# Side-chain edits in a minibinder for the cortexillin-1 CH domain

The target is the calponin-homology (CH) domain of cortexillin-1, an actin-bundling protein from Dictyostelium discoideum. The site spans helices and neighboring loops, where leucines and a proline lie among polar and charged residues.

Target sequence: KSSEEGLLLWCKNTTTGYDGVNITSFTKSFRDGLAFLALSHKFEPESFKFQEFEAMDPIARLNAAFDFAEKGLGVPKLLEAEEVMRGTTDERSLVLYTSLFFHAYR

Starting minibinder, 79 residues: MTNEERLKMVDAVEAELTKALDEYSHSKPSGKLTKEERKEVLYLLRILFGMAPENIPFFTDEEFEEGIKEVKEFIKSLQ

Folding the sequences together gives this model.
């Protein structure tokens, strides 16, 4: 099993139970912002209410997720929300950024 | 340097990089890295994550040292 496949599985398992989140690929599953928001929420569930962001547009969700990840996990803001939403962020960048969530949890 | 020691150094350098980036971005008026800085960081992370346990035995001493040096030089440039 490749490290990328292992990371994707970790993301899916970590976000189990989050409405609207079903992580199956780096290139498609992160575009609407809910997956990154769920990853940020899982590590500090009391820091914000996930349900409040479900009604927001994808760019607002992505920026909120990046802010929460930086504040709560120390993950630097490396991705552009507009590029992620449009699906123009390259897969390797998504994998590298997502790896920082995994490493921060350890 | 053993492979175990190499992996510990990779982990330490990654932690140093992320801490330095946090401090650097918060020292800027915008609170944000530039697009160019973000691309450089993604490149450096590719180097560090390429030194995973399954790959580290196949790095020569020179390759390992060059990779670590490049990341450490970038960290110093932020300070």
């Amino acid at each position: 099993k490749s490290s990328e496949e292992g990371l994707l599985l970790w993301c899916k398992n970590t976000t189990t139970g989050y409405d609207g989140v079903n992580i199956t690929s780096f290139t498609k599953s992160f575009r609407d912002g809910l997956a990154f928001l769920a990853l940020s929420h899982k590590f500090e569930p009391e820091s914000f209410k996930f349900q409040e962001f479900e009604a927001m547009d994808p760019i607002a969700r992505l920026n909120a997720a990046f802010d929460f990840a930086e504040k709560g996990l120390g993950v630097p803001k490396l991705l552009e929300a507009e590029e992620v939403m449009r699906g123009t962020t390259d897969e390797r960048s998504l994998v590298l950024y997502t790896s920082l969530f995994f490493h921060a949890y350890r | 340097m053993t492979n175990e020691e190499r992996l510990k150094m990779v982990d330490a350098v990654e932690a140093e990089l992320t801490k330095a980036l946090d401090e650097y971005s918060h020292s800027k008026p915008s609170g944000k890295l530039t697009k160019e800085e973000r691309k450089e960081v993604l490149y450096l992370l590719r180097i560090l994550f390429g030194m995973a346990p399954e790959n580290i035995p196949f790095f020569t001493d020179e390759e390992f040292e060059e990779g670590i040096k490049e990341v450490k030089e970038f960290i110093k440039s932020l300070q």

Every structure and binding outcome here is computed, and none is measured in an experiment. Each mutant is made from, and compared with, the working design, meaning the best so far.

## L42N

What happens when Leu42, in the binder's second helix, becomes asparagine?

Prediction: The mutant is a far poorer predicted binder. Leu42 rests against the target's Leu78, Ser93 and Leu96, whereas the mutant has no reliable placement. A polar amide probably suits those leucines badly. The starting sequence remains the working design.

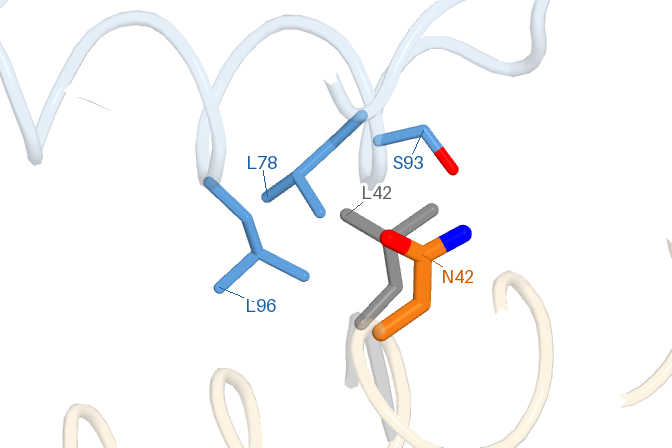
L42N overlaid on the earlier pose, with the old side chain gray, the new one orange, and target Leu78, Ser93 and Leu96 blue. Each close-up shows one of several predicted models, with close polar atoms joined by dashes; only those that persist from model to model count as bonds in the text.

## F49E

How does glutamate fare in place of Phe49, further along that helix?

Prediction: Predicted affinity is far lower, so Phe49 stays. Its ring lies against the target's Leu96, Ser99 and His103. The mutant's position is uncertain, but losing the ring and bringing a charge near leucine could both be costly.

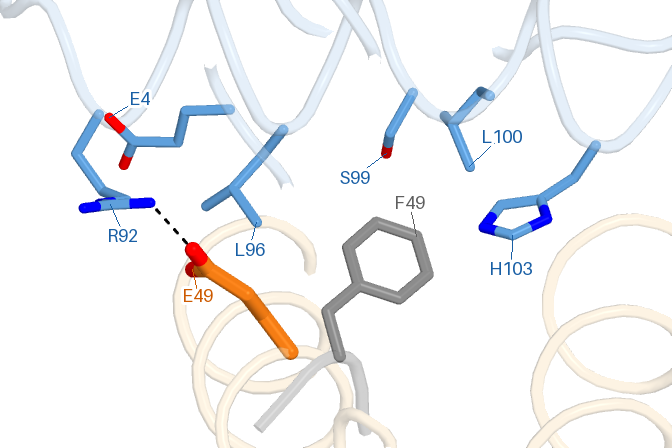
F49E among target residues including Leu96, Ser99 and His103.

## R38H

What if Arg38, also in the binder's second helix, becomes histidine?

Prediction: R38H is predicted to impair binding greatly and is dropped. Arg38 leans on the target's Leu78 and forms a salt bridge with its Glu80. No dependable complex emerges with histidine, which is shorter, mostly uncharged and presumably unable to keep that bridge.

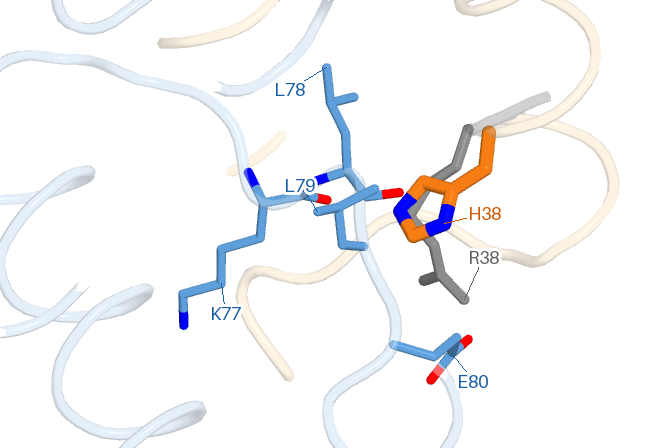
R38H overlaid on the earlier pose, beside target Lys77, Leu78, Leu79 and Glu80.

## K35L and R38N

What comes of pairing K35L with R38N in the second helix?

Prediction: The pair is predicted to bind far more weakly, and neither edit is kept. Binder Lys35 only grazes target Glu83, while Arg38 holds the bridge to target Glu80. Losing positive charges near these acids may matter, but the mutant's pose is unresolved and the edits cannot be judged separately.

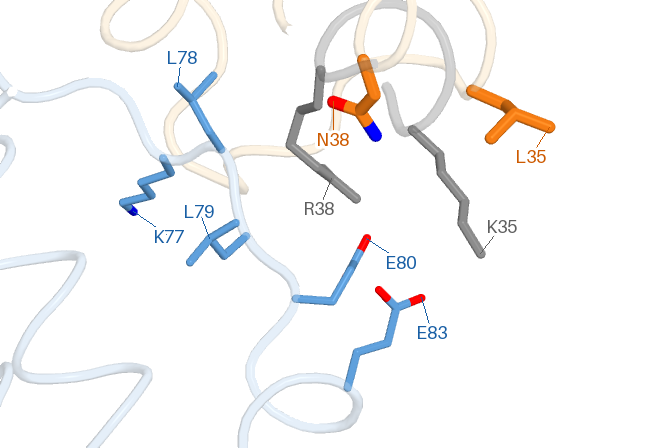
K35L and R38N on the earlier pose, with target Leu78, Glu80 and Glu83.

## R38Y

And tyrosine at binder position 38?

Prediction: This is a much poorer predicted binder, and arginine stays. A ring could in principle cover target Leu78, as arginine does, but it offers target Glu80 no positive charge. That remains an inference, since the mutant cannot be placed reliably.

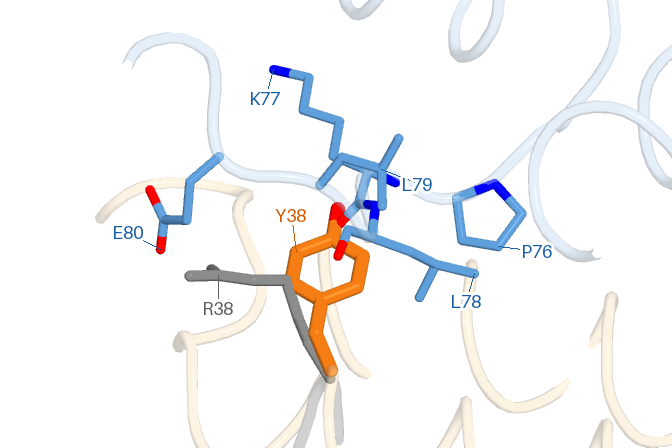
R38Y superimposed on the earlier pose, alongside target Pro76 through Glu80.

## R46I

What does isoleucine do in place of Arg46, in the binder's second helix?

Prediction: R46I is predicted to impair binding severely and is set aside. Arg46 lies against the target's Arg92, positive beside positive. Removing that repulsion might be expected to help, yet no trustworthy pose results. The contacts do not explain the loss.

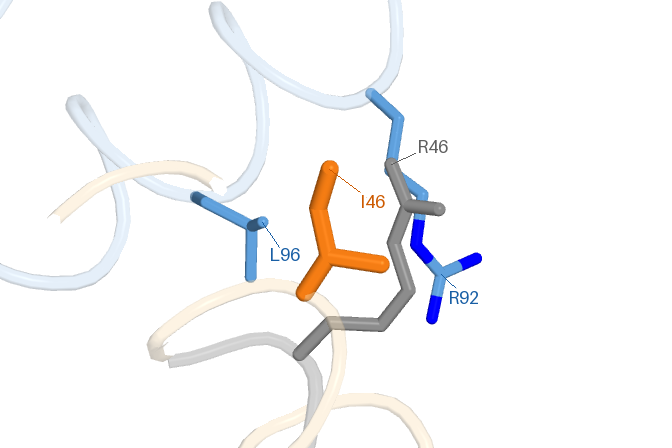
R46I with target Arg92 and Leu96.

## F49Y

What follows from adding a hydroxyl to the binder's Phe49?

Prediction: With tyrosine, predicted affinity is much lower, so phenylalanine is retained. The original ring fits against target Leu96, Ser99 and His103, and the mutant's contacts are uncertain. The hydroxyl may lack room or a hydrogen-bond partner there.

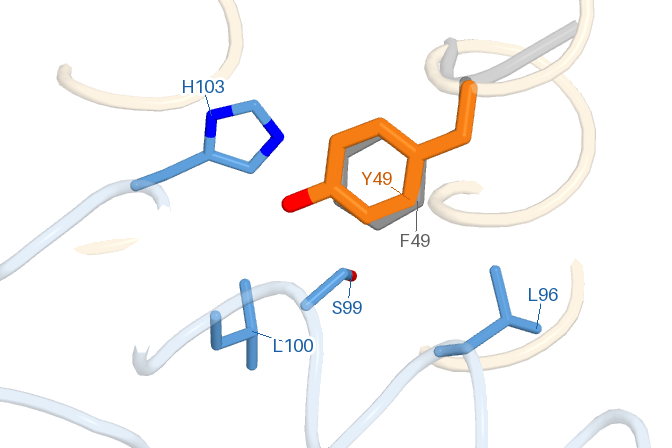
F49Y beside target Leu96, Ser99, Leu100 and His103.

## R46V

How does valine compare with arginine at binder position 46?

Prediction: The mutant is predicted to bind far more weakly and is discarded. Valine removes the like charge beside target Arg92 but yields no clear binding arrangement. Like isoleucine, it branches next to the backbone, which helices tend to disfavor, though that is at most a partial explanation.

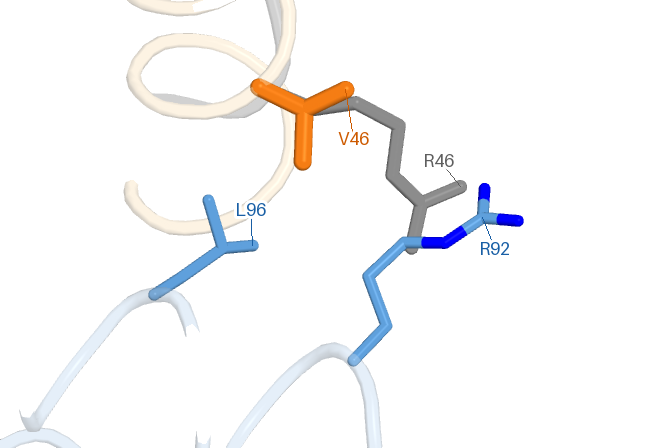
R46V on the earlier pose, near target Arg92 and Leu96.

## S25N and R46F

What if S25N in the first helix accompanies R46F in the second?

Prediction: Together they make a far poorer predicted binder, and the working design stands. Binder Ser25 just brushes target Glu70, and Arg46 meets target Arg92. With the mutant's placement in doubt, these contacts neither explain the loss nor assign it to one edit.

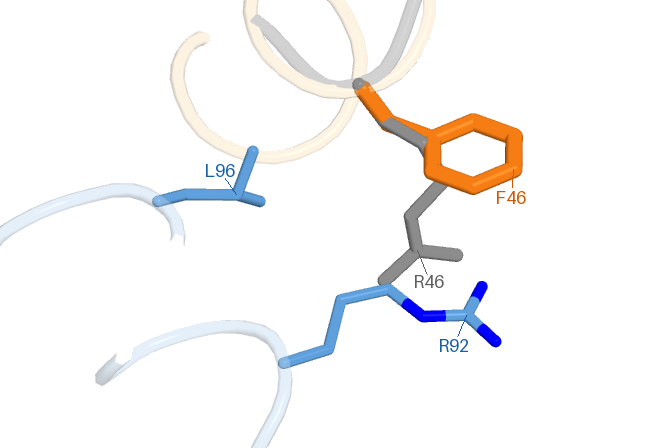
R46F overlaid on the earlier pose, with target Arg92 and Leu96.

## L42H

How does histidine fare in place of the binder's Leu42?

Prediction: Predicted affinity is far lower, and leucine keeps its place against target Leu78, Ser93 and Leu96. Histidine, like asparagine, leaves the complex poorly defined. Both results suggest that this spot favors a nonpolar side chain.

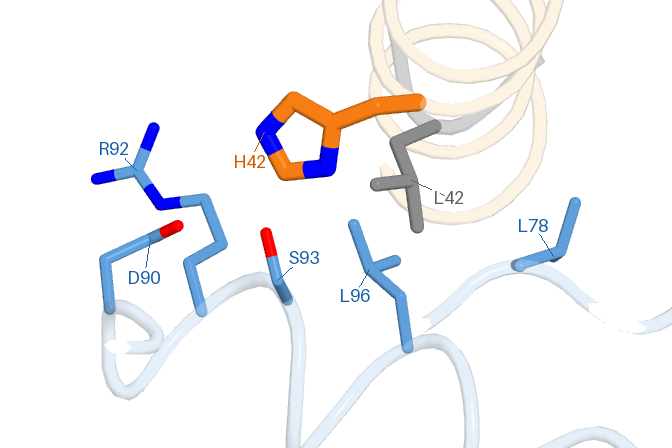
L42H on the earlier pose, among target residues including Leu78, Ser93 and Leu96.

## L33M and F49W

What about L33M, in a binder loop, together with F49W?

Prediction: The combination is predicted to impair binding greatly and is not carried forward. Binder Leu33 skims target Lys77 and Leu78, while Phe49 sits against the target helix bearing Leu96. Tryptophan may be too bulky there, but the mutant has no dependable pose and methionine could contribute.

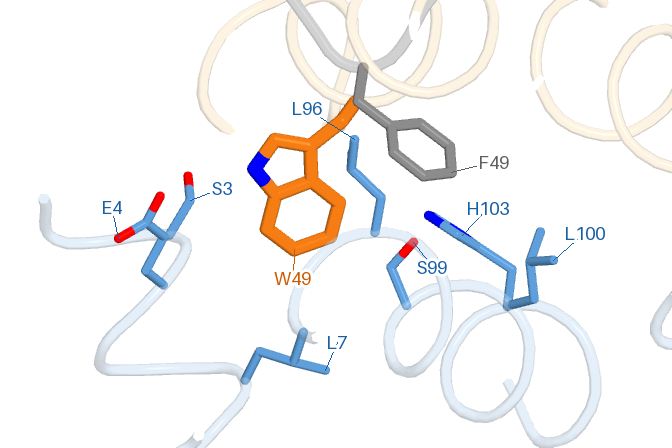
F49W with target residues including Ser3, Leu96, Ser99 and His103.

## L45I

Does it matter if Leu45, in the binder's second helix, becomes its isomer isoleucine?

Prediction: The mutant is predicted to bind much more weakly, so Leu45 stays. Leucine nestles against target Leu100, while the isoleucine mutant cannot be positioned with confidence. Size and greasiness hardly change, which points to side-chain shape or helix preference.

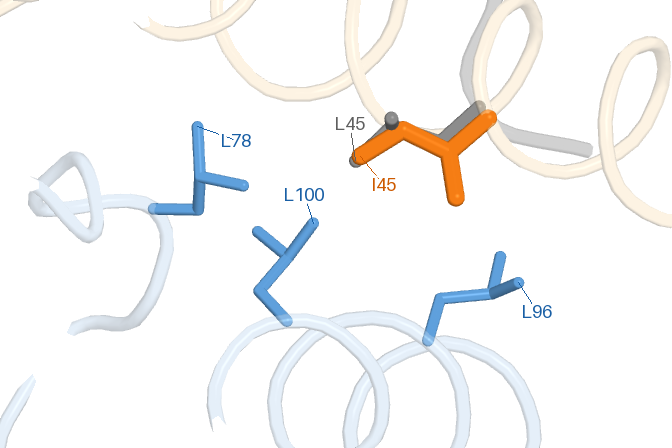
L45I near target Leu78, Leu96 and Leu100.

## H26R and F49S

What results from H26R in the first helix plus F49S in the second?

Prediction: Predicted affinity is lower, though by less than in the preceding mutants, and neither edit is kept. Binder His26 scarcely reaches target Glu70, and serine probably cannot cover target Leu96 as Phe49 does. Arginine might be drawn to Glu70, but the uncertain pose leaves the milder loss unexplained.

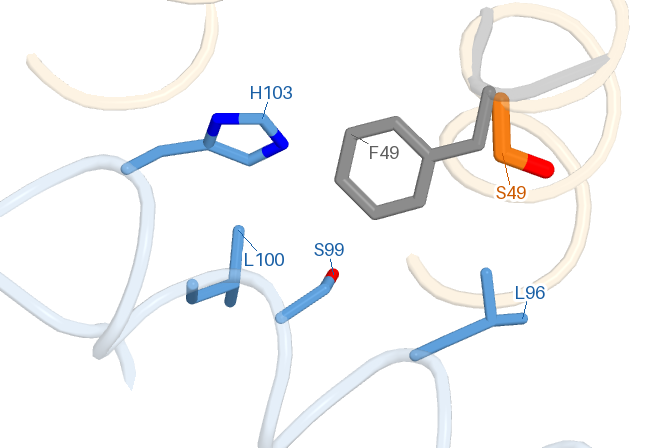
F49S beside target Leu96, Ser99, Leu100 and His103.

## T18K and Y24N

How does the first helix take T18K and Y24N together?

Prediction: The result is a far poorer predicted binder, and both edits are dropped. Binder Thr18 lightly touches target Leu100, and Tyr24 has no consistent partner on the target. No reliable complex emerges. Lysine may sit badly near leucine, or losing tyrosine may unsettle the binder's own fold.

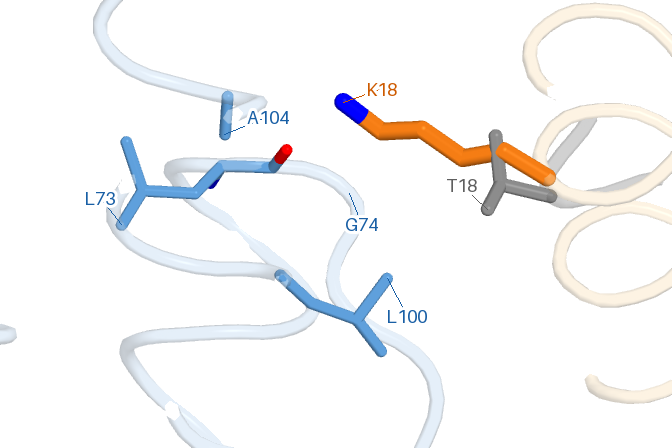
T18K on the earlier pose, with target Leu73, Gly74, Leu100 and Ala104.

## R46W and E54T

What happens when R46W is combined with the loop edit E54T?

Prediction: This mutant is predicted to bind far more weakly, leaving the working design unchanged. Binder Arg46 adjoins target Arg92, and Glu54 makes glancing contact with target Ser3. The new contacts are unresolved and the cause unclear, although every mutant so far with a hydrophobic residue at 46 fares badly.

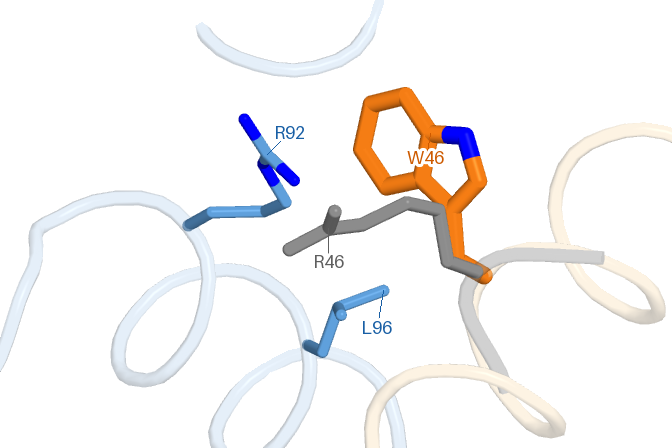
R46W beside target Arg92 and Leu96.

## H26R and R38F

And if H26R is paired with R38F?

Prediction: Predicted affinity is much lower, and the pair is set aside. Binder His26 has only marginal contact with target Glu70, whereas Arg38 bridges to target Glu80. Phenylalanine cannot make that bridge, a likely cause shared by all the replacements at 38, though here the pose is uncertain and neither edit is isolated.

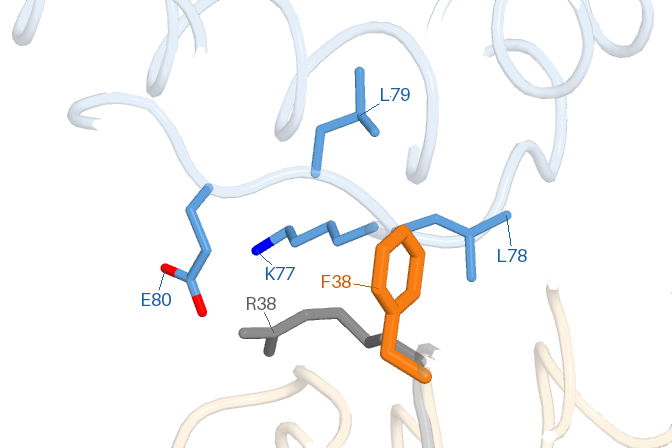
R38F superimposed on the earlier pose, by target Lys77 through Glu80.

## E14H and D22I

How does the first helix take E14H and D22I together?

Prediction: The mutant is a far better predicted binder and becomes the working design. Binder Glu14 rests on target His103, and His14 keeps that contact while also reaching target Leu100. Binder Asp22 puts a negative charge close to target Glu70, whereas Ile22 lies against the target's Glu70, Gly74 and Pro76. The binder's unchanged Thr18 also gains contact with Pro76.

Trading a repulsion for nonpolar contact plausibly helps, as may the wider coverage at position 14. Because the edits arrive together, neither can take the credit alone.

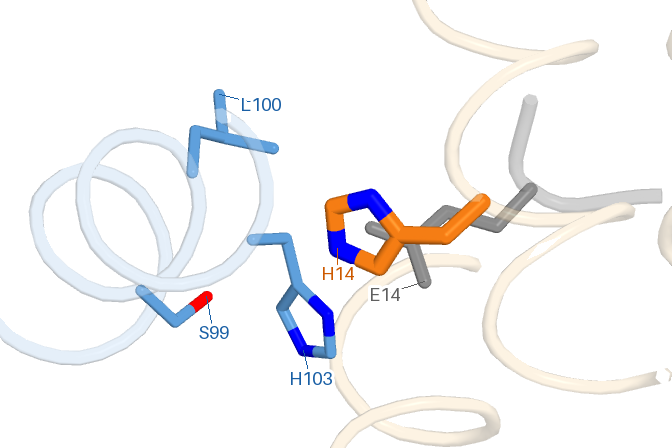
E14H with target Ser99, Leu100 and His103.

## R46G

With His14 and Ile22 in place, what does glycine do at binder position 46?

Prediction: R46G is predicted to improve binding and joins the working design. Before the edit, Arg46 presses against target Arg92 and Leu96, and glycine hardly reaches either. It may relieve the repulsion from Arg92 without putting another bulky group in the way. The hydrophobic replacements belong to the starting background, however, so they offer no direct comparison with glycine.

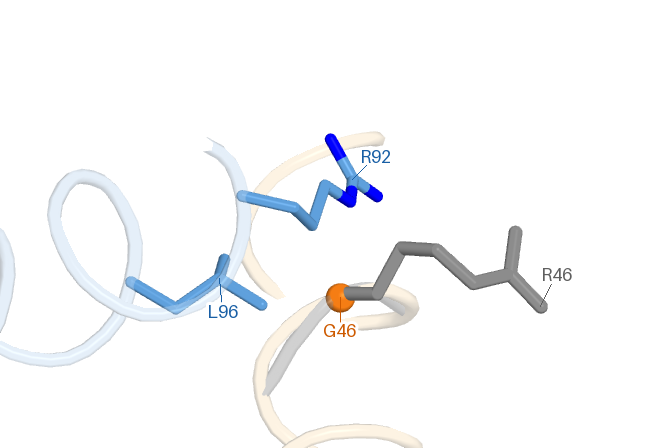
R46G near target Arg92 and Leu96.

## H14R

What if the binder's His14 now becomes arginine?

Prediction: The mutant is predicted to bind more tightly, and the edit is kept. Arg14 retains histidine's contacts with target Leu100 and His103 and adds a hydrogen bond to His103. Binder Thr18 now settles against Leu100 too. Arginine's long nonpolar stem and hydrogen-bonding tip seem to suit this mixed surface, apparently outweighing the like charge of nearby target Arg106.

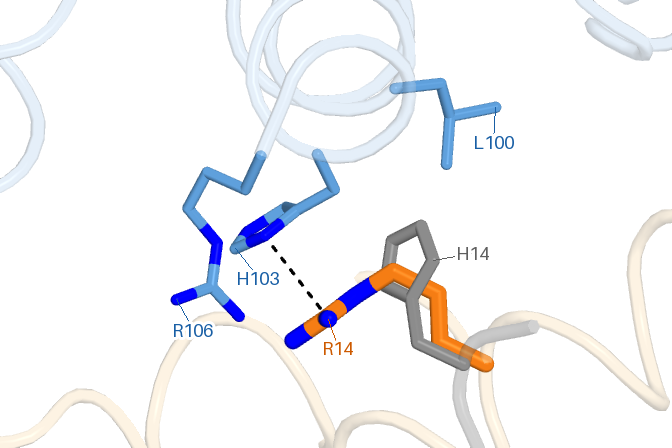
H14R with target Leu100, His103 and Arg106.

## What this target wants from a binder

The best design overall carries E14R, D22I and R46G, and its predicted affinity is far higher than that of the start.

Final sequence: MTNEERLKMVDAVRAELTKALIEYSHSKPSGKLTKEERKEVLYLLGILFGMAPENIPFFTDEEFEEGIKEVKEFIKSLQ

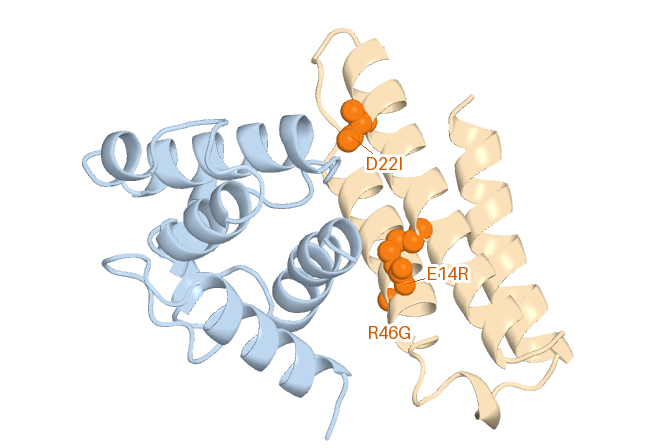
The whole final complex, with the target pale blue, the binder pale orange and the side chains that differ from the start as orange spheres.

On the binder's second helix, the predictions favor closely fitting nonpolar side chains: Val41 and Leu42 against target Leu78, Leu45 against target Leu100, and Phe49 against target Ser3, Val95, Leu96 and Ser99. They also favor Arg38 for its salt bridge to target Glu80 and, at least with the edited first helix, glycine at 46 opposite target Arg92.

On the first helix, they favor a long hydrogen-bond donor at 14, facing target His103, and uncharged Thr18, Leu21 and Ile22 around target Pro76. Polar links complete the modelled interface, from binder Asp11, His26 and Glu54 to target Arg106, Glu70 and Ser3 respectively, though none is tested alone.

The predictions disfavor polar residues at binder position 42, loss of arginine at 38, hydrophobic replacements at 46 in the starting design, and probably an acid at 22. Even conservative edits such as L45I and F49Y carry large predicted costs, which suggests that this surface selects for shape as well as chemistry.